User: The target is ArsD, the bacterial arsenical resistance operon transcriptional repressor.

Target sequence: MMVETTVEIEVYGIWDQAPAASSCGCGGGGCATPTQTMGEMFDSLRASLDASDIKERCSLRFIDVIKDSDPQVNQVRQQVENGYSLPLTALNGKWSFYGGISNDLLHLRIREILNGEKGQAGEAR

Starting nanobody, numbered sequentially along the chain: DVQLVESGGGLVQPGGSLRLSCAASGFTFSSYIMGWFRQAPGKEREFIGAISSNGSTRYYEVSEKGRFTISRDNSKNTLYLQMNSLRPEDTAVYYCAAFRLTSGGRLDDYWGQGTLVTVSS

Predicted complex (target, then binder):
């Protein structure tokens, strides 16, 4: 019975664009321009969650910062102006990381939240 | 026998820099995403950053804007964390981790034992 914890995953980006190479955070050696758009990365993430044992404990959505007029988009624009690259990922309403969409990383972070319900559920900010 | 061994921790003054290393063995290093985490006494473990298996993409916790740089050298099976502008709040045990989704939707993960970083005058 899965009624105790659901992780809300919100990915902010521009559906038809690839993440910028300079957006990998630090510019250290090894940064390369990704070949996938943020929409393609998001679709890959959805498929990986649908194939997992945690799919019913996740709520996943994409917010396009060009197409949406929601006030939350204004907050994302401010983060970009402060040097954070799209896509930006929020877990349970908290900004978590930037630099791309990593299925492996998101699965790790989601499982940490789900397993930490008894002592680590959702970090407030 | 999978091993992840962190090194490079120690005492450093506020504003200083430190470079951590994580030596990996017992698995195919180049097929795993690698990450750095830390845990201060009495606090929950905190994600710092991760780097894709081929090193092309880096991911950082939003609060670590610009101070930390993650890198890897797949020819040496080694992960690095460069930390600059260190503050007393950065005092923690620093852990490296390797993780990868399998085709069955399960997460493979391995963790090191940690290296202590103390930022104090």
């Amino acid at each position: 019975m899965m009624v105790e914890t659901t992780v809300e995953i919100e990915v902010y980006g521009i559906w038809d664009q690839a993440p910028a190479a300079s957006s990998c955070g630090c510019g250290g050696g090894g940064c390369a321009t990704p070949t996938q758009t943020m929409g393609e990365m998001f679709d890959s993430l959805r498929a990986s969650l649908d194939a997992s044992d945690i799919k019913e404990r996740c709520s996943l959505r994409f917010i396009d910062v060009i197409k949406d007029s929601d006030p939350q988009v204004n907050q994302v624009r401010q983060q970009v102006e402060n040097g954070y690259s799209l896509p930006l990922t929020a877990l349970n309403g908290k900004w978590s990381f930037y630099g791309g969409i990593s299925n492996d990383l998101l699965h790790l972070r989601i499982r940490e939240i789900l397993n930490g319900e008894k002592g680590q559920a959702g970090e407030a900010r | 026998d999978v091993q992840l061994v962190e090194s490079g921790g120690g005492l450093v003054q506020p504003g200083g820099s430190l470079r951590l290393s994580c030596a990996a063995s017992g698995f195919t290093f180049s097929s795993y995403i690698m990450g750095w985490f830390r845990q201060a006494p009495g606090k929950e473990r905190e994600f710092i950053g991760a780097i894709s298996s081929n090193g092309s993409t880096r991911y950082y916790e939003v609060s670590e804007k610009g101070r930390f740089t993650i890198s890897r050298d797949n020819s040496k099976n080694t992960l690095y964390l460069q930390m600059n502008s260190l503050r007393p709040e950065d005092t923690a045990v620093y852990y490296c981790a390797a993780f990868r989704l399998t085709s069955g939707g399960r997460l493979d993960d391995y963790w090191g034992q940690g290296t202590l970083v103390t930022v104090s005058s």

Model: Every structure and effect on binding described here comes from computation, not experiment.

User: In the binder's CDR2, Ala50 rests against target Leu105, Thr57 grazes target Gly99, and Ser56 has no stable contact. Does A50Y/S56L/T57Y leave affinity intact?

Model: No, predicted affinity drops, and the starting design remains the parent sequence. The mutant has no reliable pose. Tyrosine may be too large for the alanine's space, but any of the changes could be responsible.

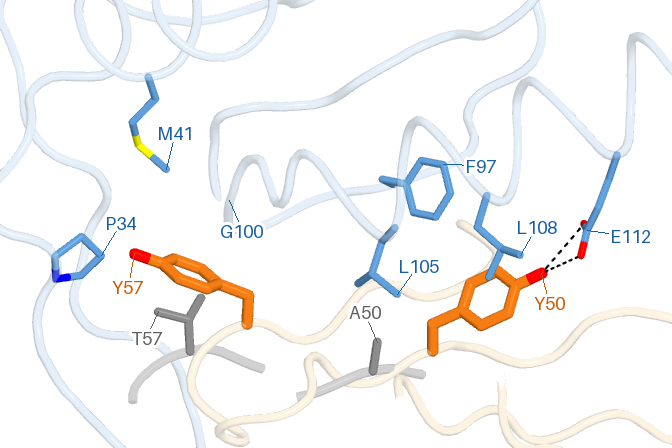
A50Y and T57Y near target Phe97, Gly100 and Leu105, with old side chains gray, new ones orange and target residues blue. Here and below, any dashes link polar atoms that lie close in one sampled model; the text follows the consensus of the predictions, so the two can differ.

User: Binder Ile33 in CDR1 touches target Asp104, while in CDR3 binder Gly104 skims target Ala51 and binder Asp108 has no regular partner. Does I33L/G104S/D108Y make it bind better?

Model: No, it is predicted to bind worse. Its placement is uncertain, so contacts cannot tell us which change hurts.

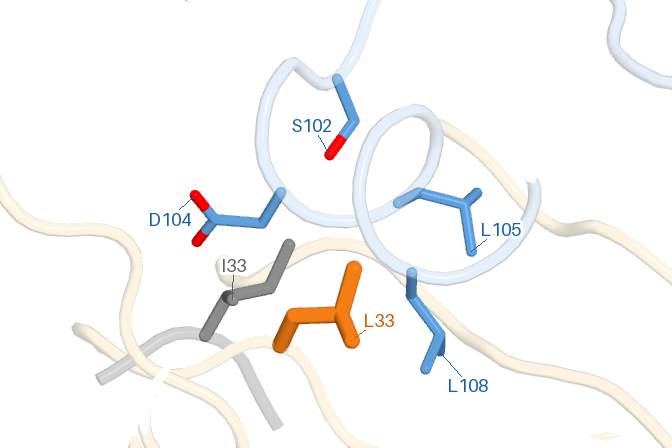
I33L beside target Ser102, Asp104 and Leu105.

User: Leu107 in the binder's CDR3 lies against target Leu108 and Arg111. Is binding lost with L107I?

Model: Yes, computed binding declines, and no dependable pose emerges. Isoleucine is also hydrophobic but branches closer to the backbone, which suggests that shape matters here.

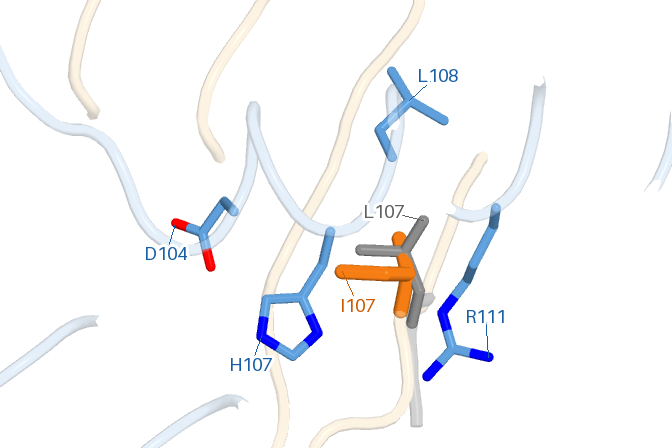
L107I overlaid on the parent's pose, near target His107, Leu108 and Arg111.

User: Binder Gly105 hydrogen-bonds through its backbone to target Arg111. Does G105E leave affinity intact?

Model: No, modelled affinity drops, with no clear binding arrangement. Although glutamate could in principle pair with arginine, the loop may need glycine's small size or flexibility to present its backbone.

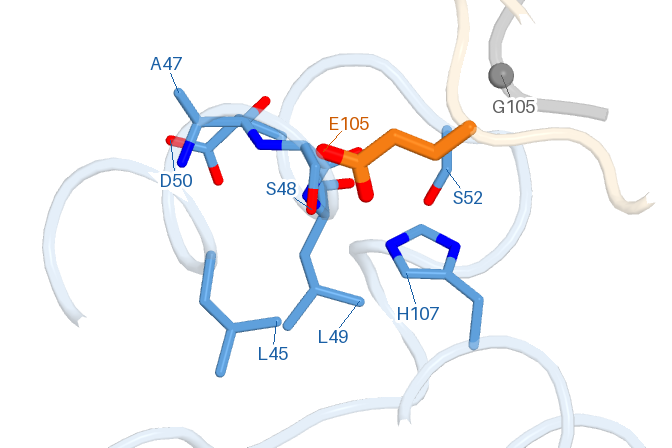
G105E overlaid on the parent's pose, near target Ser48, Asp50 and His107.

User: Binder Leu101 contacts target Asn103, Asp104 and His107, and its backbone hydrogen-bonds to that aspartate. Does S56L/L101Y, which also changes the binder's unengaged Ser56, improve binding?

Model: No, the mutant is expected to bind worse, and its contacts are unresolved. A rigid ring may fit poorly in place of leucine, though S56L could also contribute.

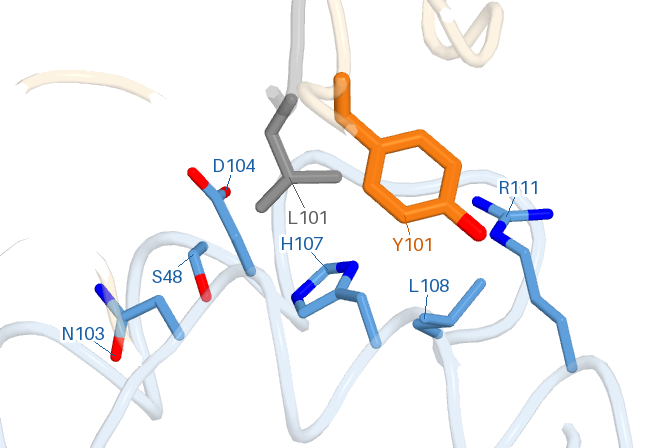
L101Y among target Asn103, Asp104 and His107.

User: R58H/L101Y/G105L again alters binder Leu101 and Gly105, plus binder Arg58, which brushes target Tyr98 and Gly99. Is binding lost?

Model: Yes, predicted binding declines, without a trustworthy pose. Each mutant that enlarges binder position 101 or 105 fares worse, hinting that this part of CDR3 dislikes bulk, but these changes are not separated.

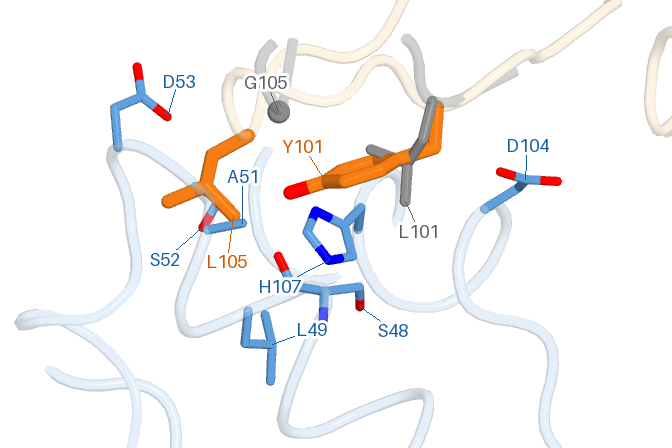
L101Y and G105L overlaid on the parent's pose, near target Ala51, Asp104 and His107.

User: Binder Tyr59 in CDR2 lies across target Phe97, Gly99, Gly100, Ser102 and Leu105, while binder Gly104 just reaches target Ala51. Does Y59S/G104F leave affinity intact?

Model: No, computed affinity drops, and the mutant cannot be placed with confidence. Serine probably cannot cover the broad patch under the tyrosine ring, although the added phenylalanine may hurt too.

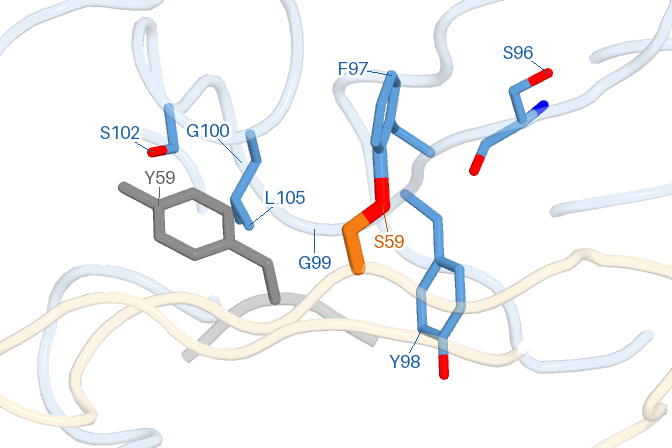
Y59S facing target Phe97, Gly99, Gly100 and Leu105.

User: Binder Phe99 in CDR3 presses against target Asp104, Leu105 and Leu108, whereas binder Arg58 and Gly104 make only glancing contacts. Does R58Q/F99V/G104S make it bind better?

Model: Yes, predicted binding goes up, and this mutant becomes the parent sequence. Binder Val99 keeps target Asp104 and Leu108 but no longer reaches Leu105, while binder Gln58 and Ser104 stay peripheral. A smaller hydrophobic residue might let CDR3 settle more comfortably, but the contacts show no obvious gain, and no single change can take the credit.

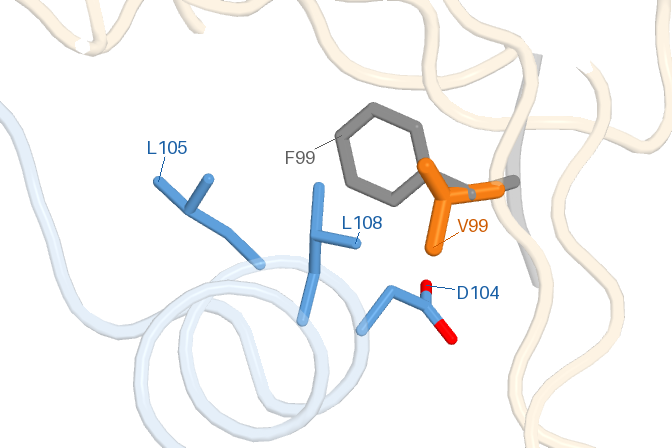
F99V beside target Asp104, Leu105 and Leu108.

User: Binder Tyr59 still covers the patch around target Gly99, and binder Arg100 grazes target Asp104. Is binding lost with Y59F/R100G?

Model: Yes, modelled binding declines sharply, leaving no reliable pose. Phenylalanine keeps the ring, so the cost may come from the missing hydroxyl, from glycine loosening CDR3, or from both.

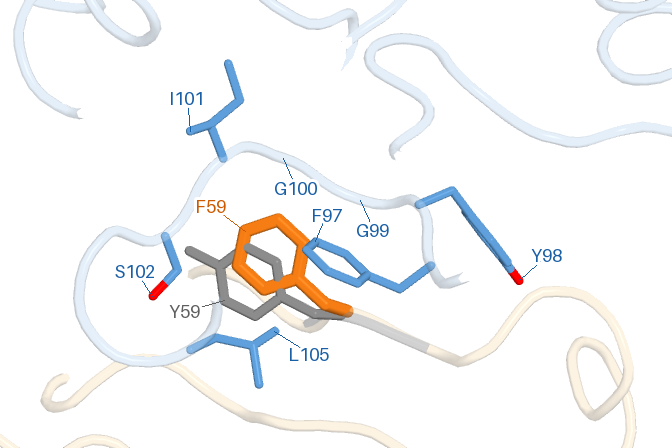
Y59F overlaid on the parent's pose, near target Phe97, Gly99 and Ser102.

User: Binder Val99 sits against target Asp104 and Leu108. Does V99R leave affinity intact?

Model: No, predicted affinity drops steeply, and the new contacts are uncertain. The nearby aspartate makes arginine look attractive, but a long, charged side chain probably fits badly in a site that accepts valine or phenylalanine.

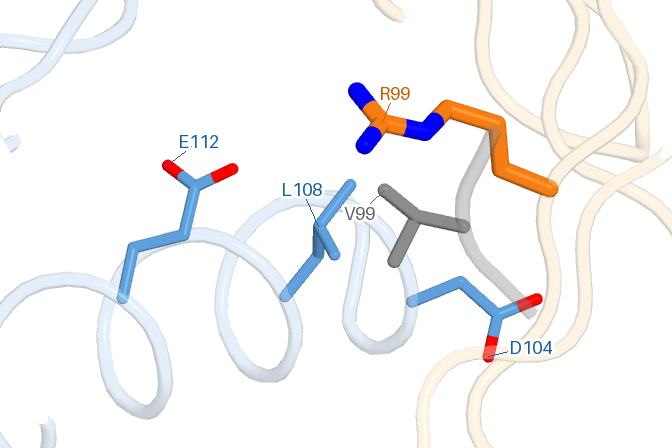
V99R near target Asp104, Leu108 and Glu112.

User: Ser31 in the binder's CDR1 has no lasting contact, and binder Thr57 only skims target Gly99. Does S31R/T57R improve binding?

Model: Yes, computed binding goes up, and both changes enter the parent sequence. Binder Arg57 hydrogen-bonds to the backbones of target Ala20 and Gly99 and lies against that glycine. Its length and hydrogen-bond donors plausibly let it engage carbonyls beyond threonine's reach. Binder Arg31 finds no steady partner, so T57R is the likelier contributor, though it is not tested alone.

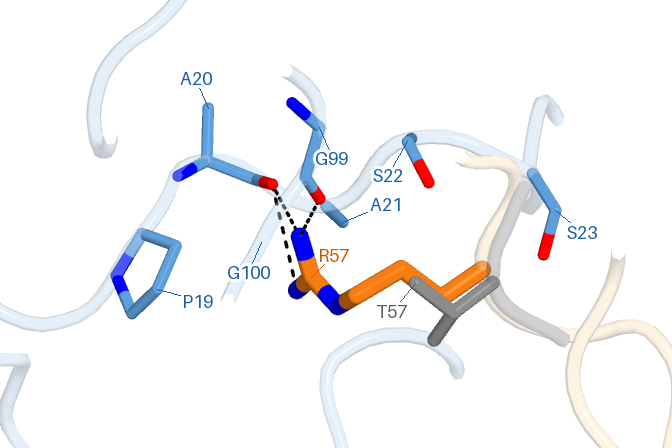
T57R with target Pro19 to Ser23, Gly99 and Gly100.

User: Ser52 in the binder's CDR2 makes no consistent contact with the target. Is binding lost with S52N?

Model: No, it is predicted to be preserved at about the same level. Asparagine does not engage the target either, which probably explains the indifference. The parent sequence keeps serine.

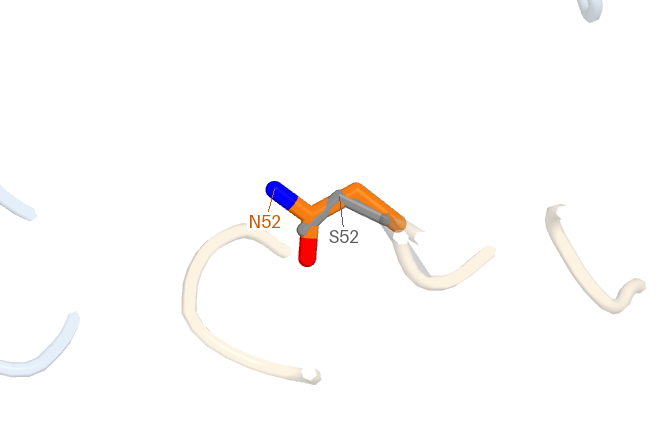
S52N, with no target residue close enough to draw.

User: S52N/R57H/Q58P adds changes at binder Arg57, bonded to target Ala20 and Gly99, and binder Gln58, which lightly touches target Ser22, Ser23, Tyr98 and Gly99. Does affinity stay intact?

Model: No, expected affinity falls a long way, and no convincing pose appears. Since S52N alone is about neutral, suspicion falls on histidine's shorter reach and proline's constraint on the backbone.

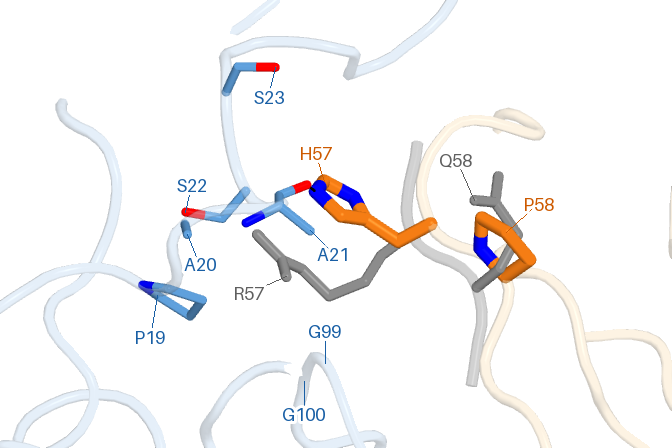
R57H and Q58P near target Ala20, Ser22, Ser23 and Gly99.

User: Binder Ile33 now touches target Asp104 and Leu105, and binder Leu107 meets target His107, Leu108 and Arg111. Does I33K/R57S/L107W, which also replaces the hydrogen-bonding arginine, make it bind better?

Model: No, it is predicted to bind far worse, with its position unresolved. Lysine brings charge to a partly hydrophobic patch, serine lacks arginine's reach, and tryptophan may crowd the target helix. Any of these could account for the loss.

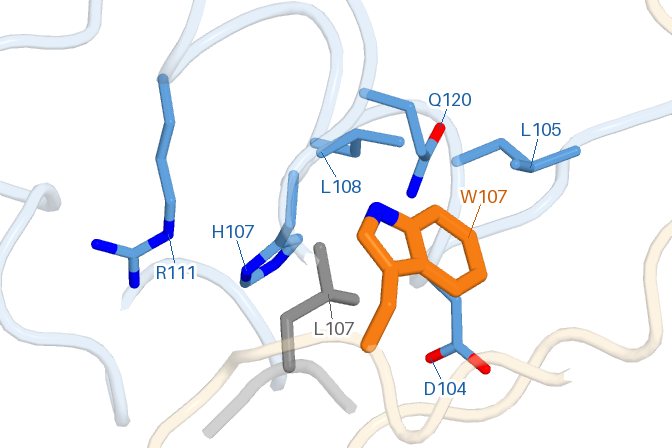
L107W beside target His107, Leu108 and Arg111.

User: I33V/R57H/Q58P shortens binder Ile33, next to target Asp104 and Leu105, and again changes binder Arg57 and Gln58, next to target Gly99. Is binding lost?

Model: Yes, computed binding declines greatly. Binder Val33 retains only target Asp104. Binder His57 touches target Gly99 and Gly100 and still bonds to the Gly99 backbone, but loses Ala20, while binder Pro58 has no stable contact.

The neighbours shift too. Binder Tyr59 trades target Phe97 and Gly99 for Ile101, and binder Tyr60 loses its backbone hydrogen bond with target Tyr98. Proline distorting this strand is a plausible cause, though its effect is not isolated.

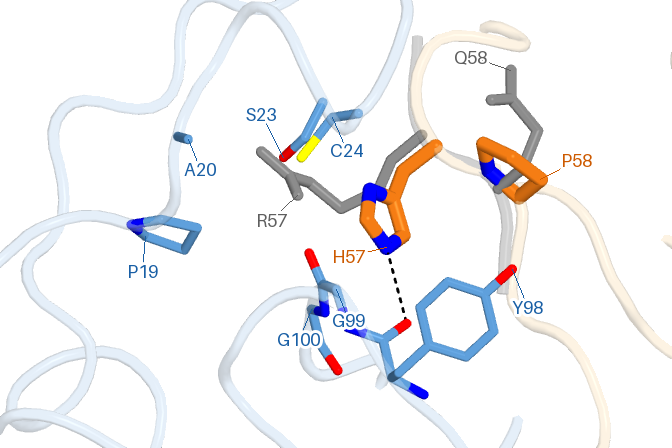
R57H and Q58P near target Ala20, Tyr98, Gly99 and Gly100.

User: Binder Arg57 links target Ala20 and Gly99, binder Tyr59 covers the patch that includes target Phe97 and Leu105, and binder Ser104 brushes target Ala51. Does R57V/Y59H/S104F leave affinity intact?

Model: No, modelled affinity drops heavily, and the mutant settles into no clear pose. Valine cannot make arginine's side-chain hydrogen bonds, histidine offers a smaller and more polar ring than tyrosine, and phenylalanine adds bulk at the edge of the interface. The loss could come from one of these or from several.

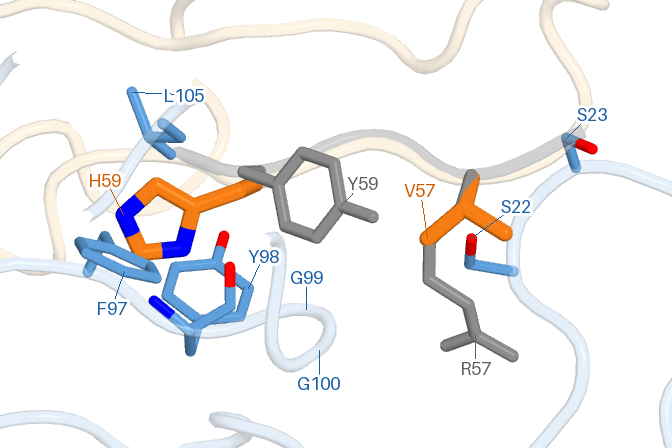
Y59H and R57V overlaid on the parent's pose, near target Ser23, Phe97, Gly99 and Leu105.

User: The parent sequence still has Ile33 against target Asp104 and Leu105. Does I33L alone make it bind better?

Model: Yes, predicted binding goes up, and the change is kept. Binder Leu33 touches target Asp104 but no longer Leu105, so its contacts do not explain the gain. I33L also appears in the unsuccessful I33L/G104S/D108Y mutant, which suggests that its companions or the different parent sequence mask its benefit there.

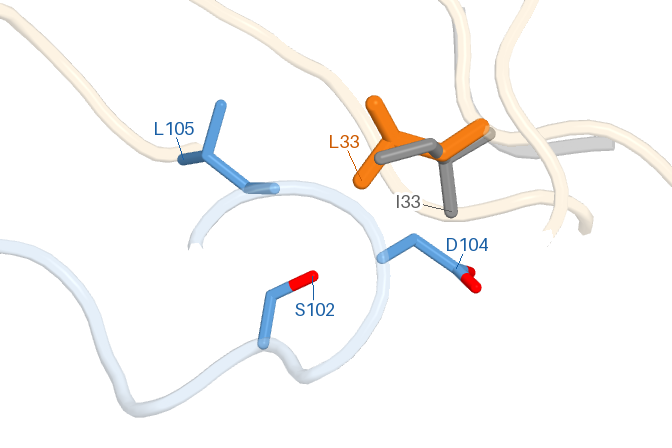
I33L near target Ser102, Asp104 and Leu105.

User: Which design comes out best?

Model: The one carrying S31R/I33L/T57R/R58Q/F99V/G104S. It is predicted to bind far better than the starting nanobody, with moderate confidence in the modelled interface.

Final sequence: DVQLVESGGGLVQPGGSLRLSCAASGFTFSRYLMGWFRQAPGKEREFIGAISSNGSRQYYEVSEKGRFTISRDNSKNTLYLQMNSLRPEDTAVYYCAAVRLTSSGRLDDYWGQGTLVTVSS

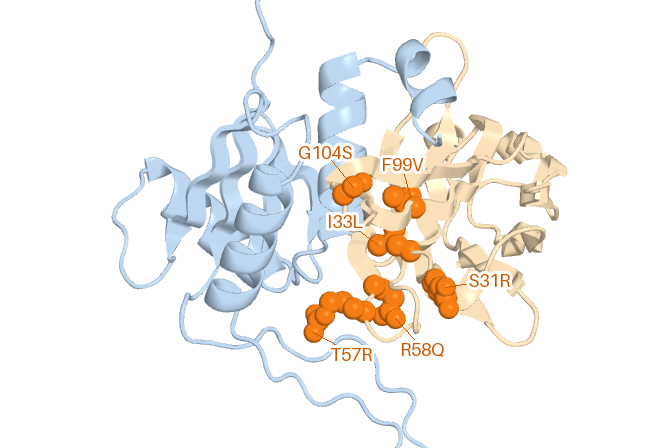
The whole final complex, with the target pale blue, the binder pale orange and the side chains that differ from the start as orange spheres.

User: What does this target want from a binder?

Model: The predictions favor modestly sized hydrophobic side chains against the target helix bearing Asp104, Leu105, His107 and Leu108. In the binder, that means leucine at 33, 101 and 107, valine at 99 and alanine at 50, with Gly105 offering its backbone to target Arg111. The binder's framework shares this surface through Phe37, Phe47 and Trp111, and its Arg45 forms a salt bridge with target Glu112, though no mutant tests these.

They also favor an undistorted binder strand alongside target Ser96 to Gly100. Binder Tyr59 supplies a broad aromatic face, and binder Tyr60 and Val62 pair backbone to backbone with target Tyr98 and Ser96. A long hydrogen-bond donor, arginine, suits binder position 57, where it bridges target Ala20 and Gly99. Beside it, binder Gly55, Ser56 and Gln58 hydrogen-bond to the target loop at Ser22 and Ser23.

The clearest things the predictions disfavor, each seen as a single change, are arginine at binder position 99, glutamate at 105 and even isoleucine at 107. Combined changes also argue, less directly, against proline at 58, replacing Arg57 or Tyr59, and large rings at binder positions 50, 101, 104 and 107.